A nanobody against an ArsR family transcriptional regulator

The surface this nanobody covers is mostly helical, with valine and leucine side chains lying beside lysines and arginines. It belongs to an ArsR family transcriptional regulator from Geovibrionaceae. All structures and binding effects here are computed, and none is measured.

Target sequence: MENKVDVFKALGDNNRLRILSMLNVRELCVCEINAVLKVSMSTISSHLKILRNAGLVTSRKDGRWIIYRLETSNGERAALIRQSLGFIAEEQDIKDDLKKLGTVSPENCSTV

Starting nanobody: EVQLVESGGGLVQAGGSLRLSCVASGITISNKPMAWYRQPPGNERDWVATIVDDEGNYADSVKGRFTVSRDNAKNTLYLQMNSLEPEDTATYYCWDFYNMIWGQGTLVTVSS

Computed backbone of the complex, before any changes:
């Protein structure tokens, strides 16, 4: 039961739900996530680690970037993500994030 | 239950225009984030546009040429596609963030 509790714990955070909602649109690098959330890079890395350890996101290296995406290979976890994101889709914080997401790219977030 | 039905696809010459429609039933789309994706032949599904509170956001490849909008009275999402290029050839899908469902898709073929 401990591993399954970790999934629910990972979903129980405002910033982690915001990250998952953005990844539901498209895969993102860490700097794109940073540009939207505007919290420290170390905070984002900690959240992504929690999400990855819970099996909710995965990553790959694409040249100089680490690209994150939703983990969809486990049917149970994928269903929990879908239900959770559907539940919050109308929240103003989520809408605001999705609007900001339209203005970021690996090119413009890497010039900080 | 909840259904999304895309239409308006077809064969068009480069430089031409098409308007895609996505009629929703079983849900009201007026206050929800909605999106368009496309899947080129033999490739993965790519994000095209998102609409949040009637504000459209676009992938760089379509910015300035495509416009997303909705008609709340008809419960319909639109994608106006102008200055079409052969690279725009794909099956186009609408996406409902709240119920996380796909439509069946509508094929757009752009010939040179």
């Amino acid at each position: 039961m401990e591993n399954k509790v970790d999934v629910f714990k990972a979903l129980g955070d405002n910033n982690r739900l915001r990250i998952l909602s953005m990844l539901n649109v498209r895969e993102l690098c860490v700097c794109e996530i940073n540009a939207v959330l505007k919290v420290s890079m170390s905070t984002i890395s900690s959240h992504l680690k929690i999400l990855r350890n819970a099996g909710l996101v995965t990553s790959r290296k694409d040249g100089r970037w680490i690209i994150y995406r939703l983990e969809t290979s486990n049917g149970e976890r994928a269903a929990l993500i879908r239900q959770s994101l559907g539940f919050i889709a109308e929240e103003q914080d989520i809408k605001d994030d999705l609007k900001k997401l339209g203005t970021v790219s690996p090119e413009n977030c890497s010039t900080v | 239950e909840v259904q999304l039905v895309e239409s308006g696809g077809g064969l068009v010459q480069a430089g031409g225009s098409l308007r895609l429609s996505c009629v929703a039933s079983g849900i009201t789309i007026s206050n929800k984030p909605m999106a368009w994706y496309r899947q080129p032949p033999g490739n993965e599904r790519d994000w095209v546009a998102t609409i949040v509170d009637d504000e459209g956001n676009y992938a760089d490849s379509v910015k300035g040429r495509f416009t997303v909008s909705r008609d709340n009275a008809k419960n319909t999402l639109y994608l106006q596609m102008n200055s079409l290029e052969p690279e725009d050839t794909a099956t186009y899908y609408c996406w409902d963030f709240y119920n996380m469902i796909w439509g069946q898709g509508t094929l757009v073929t752009v010939s040179s």

Numbering runs sequentially along each chain, with no antibody scheme. Every edit is to the binder, and each round is compared with the baseline, the best design so far.

Round 1 changes D to S at position 53 and Y to I at position 58, both in CDR2. D53 forms salt bridges with target K95 and K99, while Y58 grazes target G102. Versus the baseline, the variant is probably a much weaker binder. It has no reliable pose. Lost charge pairing is a plausible cause, though the edits are not separated.

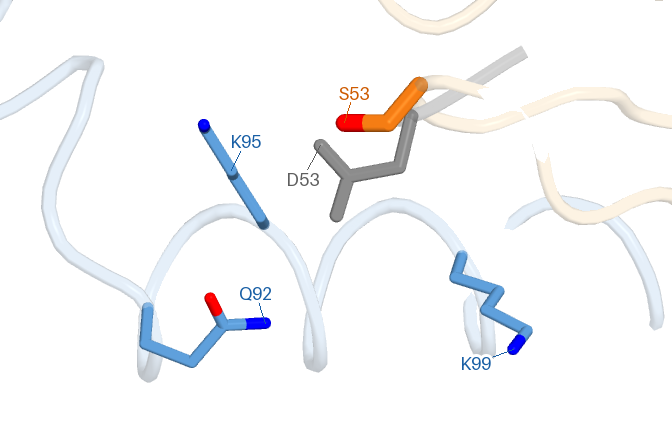
D to S at position 53 near target K95 and K99, with the old side chain gray, the new one orange and target residues blue. Throughout, dashed lines are the polar contacts of just the one model drawn; the text counts only contacts that most of the models share.

Round 2 changes F to Q at position 97 in CDR3, where the ring rests on target V25. The predicted binding outlook is strongly negative. No dependable pose emerges, perhaps because a polar amide cannot replace a ring against a hydrophobic surface.

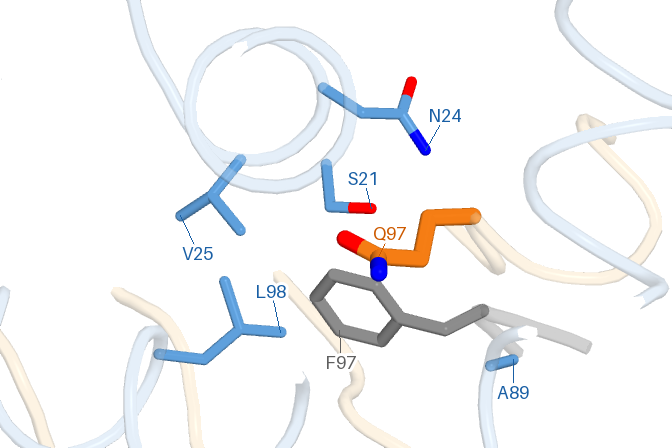
F to Q at position 97, with target S21, N24, V25, A89 and L98.

Round 3 changes K to N at position 32 in CDR1 and N to W at position 57. K32 brushes target E90, and N57 lies against target K99 and G102. In predicted binding, this is a large step backward. The pose is uncertain. Tryptophan may crowd the helix, but either edit could be responsible.

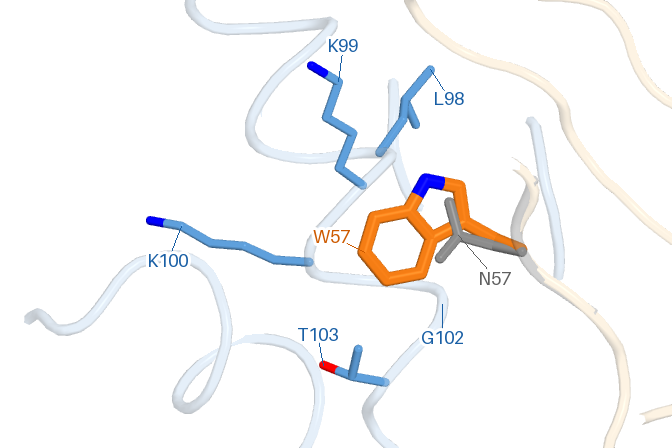
N to W at position 57, overlaid on the earlier pose, near target L98, K99 and G102.

Round 4 changes D to R at position 53 and W to F at position 95 in CDR3. D53 pairs with the target lysines, and W95 just reaches target N24. For this pair, modelled binding is far lower. The complex is not confidently placed. Arginine would bring positive charge to the lysines, a likely penalty, although the other edit may contribute.

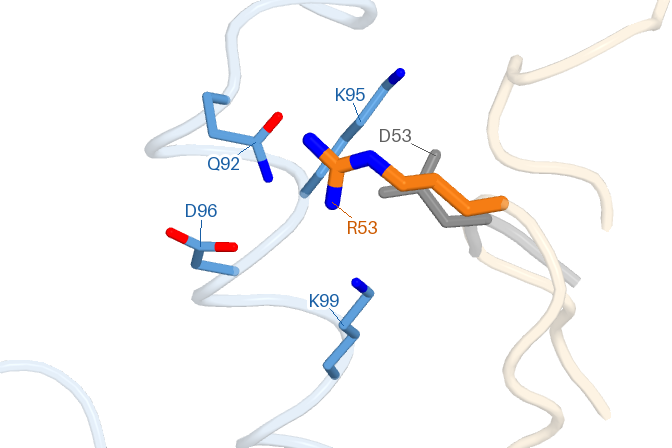
D to R at position 53, overlaid on the earlier pose, near target K95, D96 and K99.

Round 5 changes N to H at position 31 in CDR1 and D to W at position 53. N31 makes a backbone hydrogen bond to target K95, which D53 also engages. The binder bearing both is expected to hold the target far less tightly. With no trustworthy pose, the missing carboxylate is the suspect, and the histidine's share is unknown.

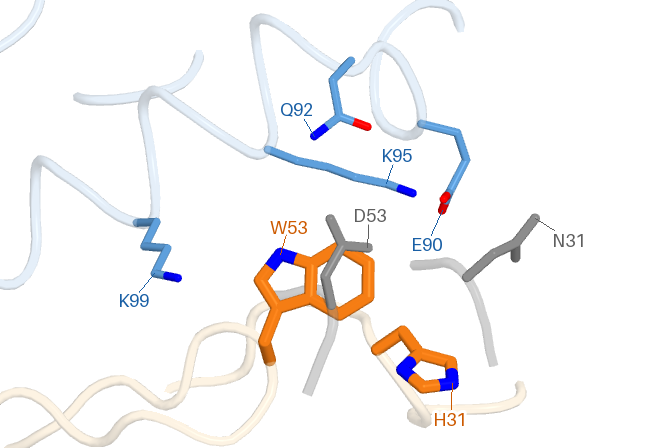
D to W at position 53 and N to H at position 31, with target E90, K95 and K99.

Round 6 changes N to E at position 57, which sits against target K99 and G102. Versus the baseline, this is probably a much weaker binder. No convincing pose results. Despite the nearby lysine, a longer, charged side chain may fit poorly so close to the helix backbone.

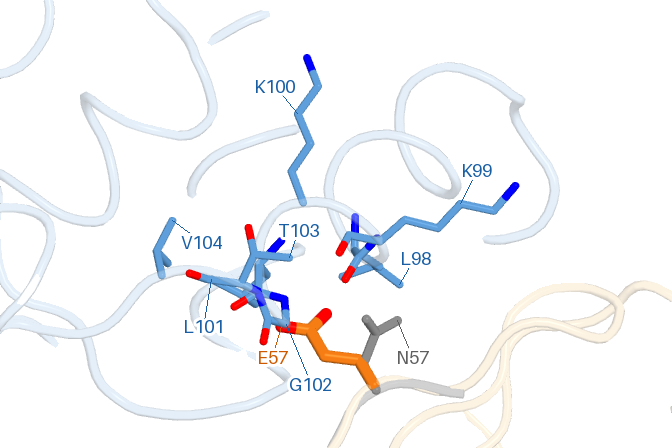
N to E at position 57, overlaid on the earlier pose, near target L98, K99 and G102.

Round 7 changes Y to S at position 98 and N to Y at position 99, both in CDR3. Y98 rests on target G86, and N99 has no persistent contact. The predicted binding outlook is positive, and both edits enter the baseline. S98 only skims target G86, A89 and E90, and Y99 makes no lasting contact, so the contacts do not explain the gain.

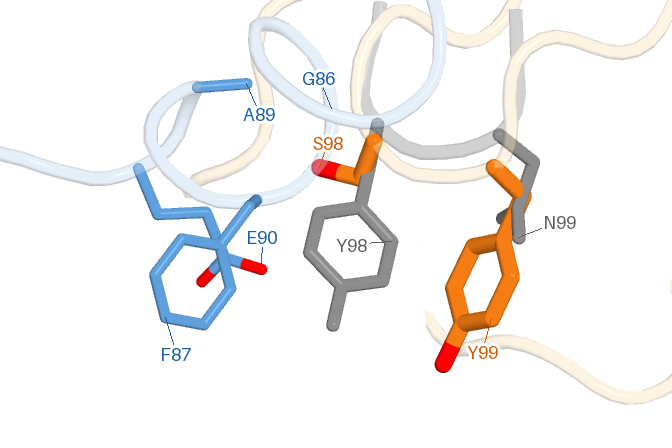
Y to S at position 98 and N to Y at position 99, with target G86, A89 and E90.

Round 8 changes D to L at position 53 and N to L at position 57. D53 still pairs with the target lysines, and N57 rests on target G102. In modelled binding, this is a major setback. The pose is unreliable. Leucine offers neither charge nor side-chain hydrogen bonds, which could matter at either site.

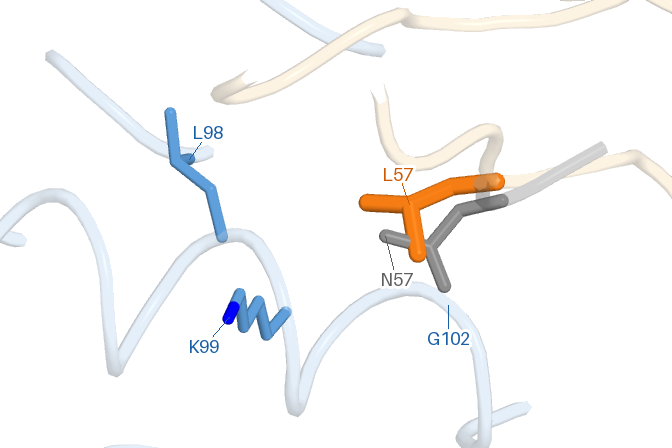
N to L at position 57, with target L98, K99 and G102.

Round 9 changes only D to Y at position 53, the partner of target K95 and K99. Predicted binding is far lower. No credible pose remains. This isolates the position and, with the earlier variants, suggests that the lysines need a compact acidic partner.

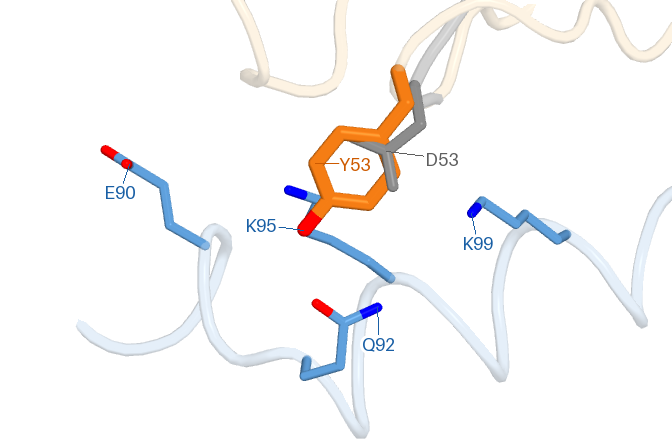
D to Y at position 53, overlaid on the earlier pose, near target K95 and K99.

Round 10 changes N to T at position 57 and S to T at position 98. N57 contacts target G102, and S98 skims target G86, A89 and E90. The variant is expected to engage the target about as tightly as the baseline, which stays. T57 keeps the G102 contact, and T98 grazes target R82 and G86. Both swaps remain small and polar, which probably disturbs little.

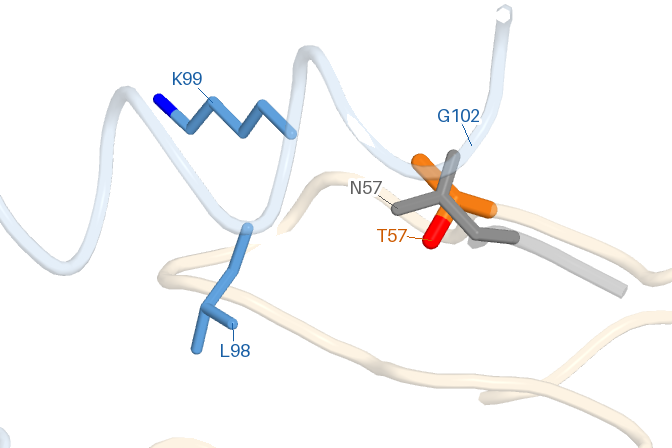
N to T at position 57, with target L98, K99 and G102.

Round 11 changes V to L at position 52 in CDR2 and S to G at position 98. V52 nestles against target K95, L98 and K99, while S98 makes only glancing contacts. Versus the baseline, the variant is probably a far weaker binder. Its placement is uncertain. Leucine may overfill a snug site, or glycine may loosen CDR3.

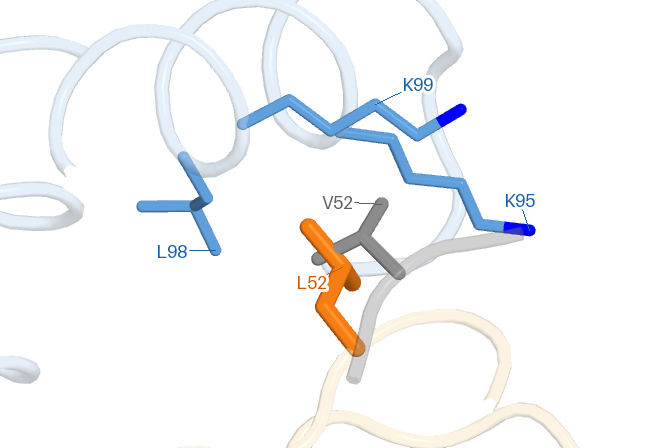
V to L at position 52, with target K95, L98 and K99.

Round 12 changes S to K at position 30 and P to H at position 33, both in CDR1. S30 has no regular contact, and P33 lies on target A89 and L98. The predicted binding outlook is strongly positive, and both edits are kept. H33 retains those contacts, reaches target K95 and hydrogen bonds to the backbone of target A89. Framework W47 gains target L101 and G102, and D53 packs against target K95, although N31 loses its hydrogen bond. K30 has no stable contact. A ring that both packs and donates a hydrogen bond is the likelier explanation, but histidine is not tested alone.

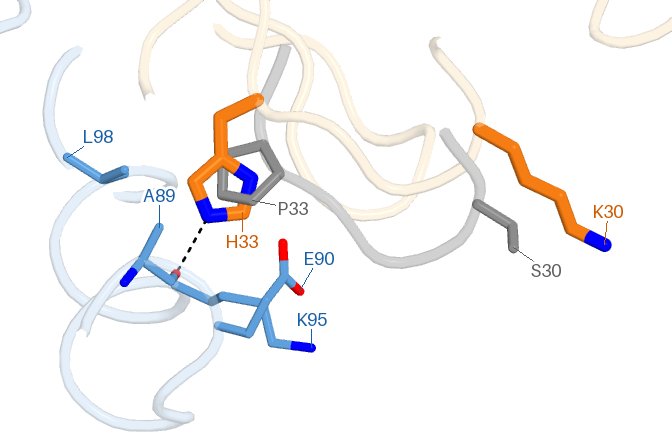
P to H at position 33 and S to K at position 30, with target A89, E90, K95 and L98.

Round 13 changes Y to N at position 99, where tyrosine now brushes target R82. In predicted binding, this is a large step backward. N99 finds no steady partner. H33 loses target K95, and W47 loses target L101 and G102. Meanwhile N31 regains its hydrogen bond, K32 meets target E90, and H33 forms a backbone hydrogen bond with E90. Tyrosine seems to act indirectly, perhaps by shaping CDR3 and the way the binder sits.

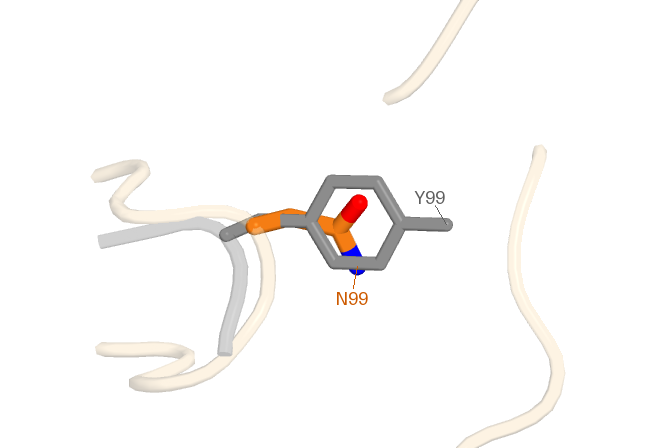
Y to N at position 99, with the old binder overlaid on the new pose and no target residue close enough to draw.

Round 14 changes V to H at position 52, set against target K95, L98 and K99. For this edit, computed binding is much lower. No firm pose is found. A larger, polar ring probably fits badly against the leucine and the nonpolar lysine stems.

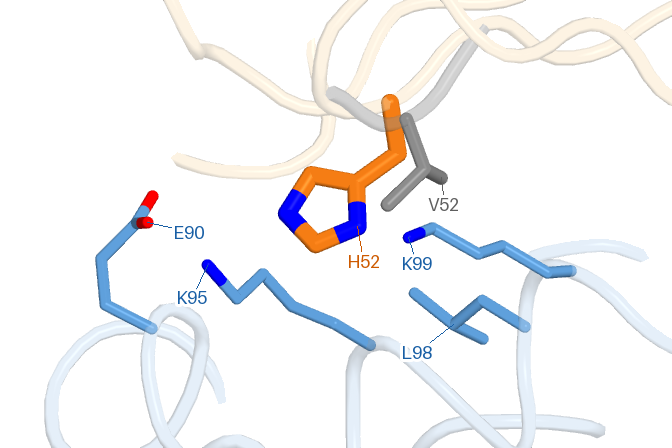
V to H at position 52, overlaid on the earlier pose, near target K95, L98 and K99.

Round 15 changes D to S at position 53 and F to W at position 97. D53 holds its salt bridges. F97 now sits among target S21, N24, V25, L85, A89 and L98, with a backbone hydrogen bond to N24. The variant is predicted to engage the target far less tightly. It lacks a reliable pose. Tryptophan may be too large, but losing the aspartate could be enough on its own.

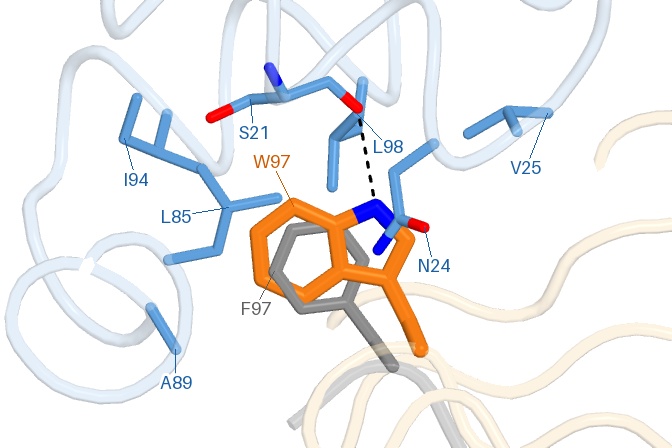
F to W at position 97, with target S21, N24, V25, L85, A89 and L98.

Round 16 changes V to Y at position 52, which contacts target K95, L98 and K99. Versus the baseline, this is probably a much weaker binder. The pose is again doubtful. Leucine, histidine and tyrosine all exceed valine in size, so limited room is a reasonable inference.

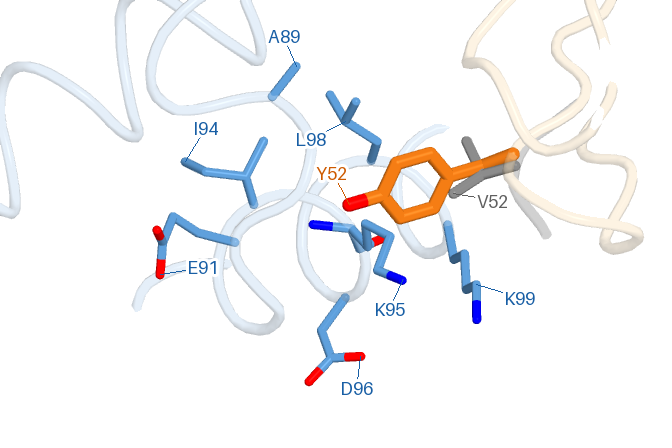
V to Y at position 52, overlaid on the earlier pose, near target K95, L98 and K99.

Round 17 changes S to Y at position 98, where serine grazes target R82, G86 and A89. The predicted binding outlook is positive, and the edit is kept. Y98 packs against target A89 and hydrogen bonds to target E90, while Y37 loses packing on target V25 and M100 on target N24. Tyrosine's reach and hydroxyl probably suit this edge. Its return suggests that the gain in round 7 came from position 99, though the surrounding design has since changed.

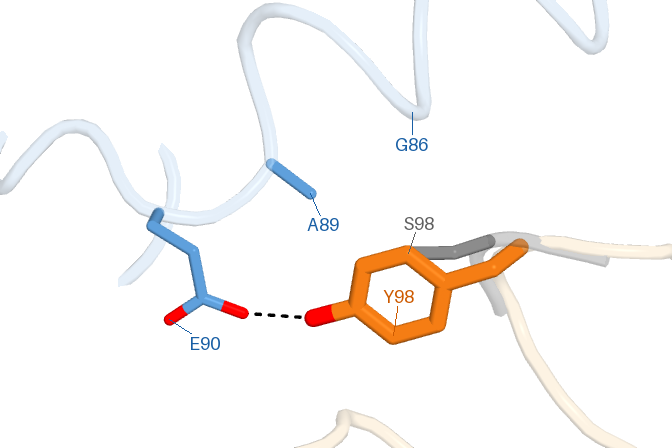
S to Y at position 98, with target G86, A89 and E90.

This is the best design overall. It carries K30, H33 and Y99 as its changes from the start, and it is predicted to bind far better, with a confidently modelled interface.

Final nanobody: EVQLVESGGGLVQAGGSLRLSCVASGITIKNKHMAWYRQPPGNERDWVATIVDDEGNYADSVKGRFTVSRDNAKNTLYLQMNSLEPEDTATYYCWDFYYMIWGQGTLVTVSS

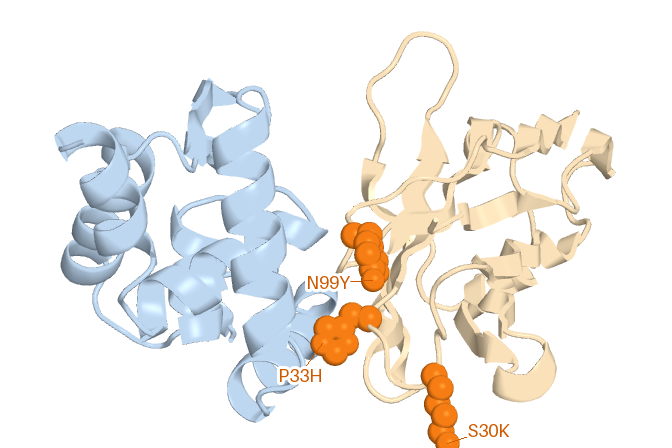
The final complex, with the target pale blue, the binder pale orange and side chains that differ from the start as orange spheres.

The predictions favor an aspartate at binder position 53 for target K95 and K99, a compact valine at 52 against target L98, and phenylalanine at 97 in the hydrophobic patch around target V25 and L85. Position 57 suits a small, neutral, polar residue, and asparagine there hydrogen bonds to the backbone of target L98 and G102. Histidine at 33, introduced with lysine at 30, and tyrosine at 98 supply packing and hydrogen bonds at target A89 and E90. Tyrosine at 99 is favored despite little direct contact. Framework Y37 and W47 support the interface at target V25, and M100 covers target I81 and R82. The predictions argue against removing the charge at 53, enlarging 52, placing glutamine at 97 or glutamate at 57, and returning 99 to asparagine.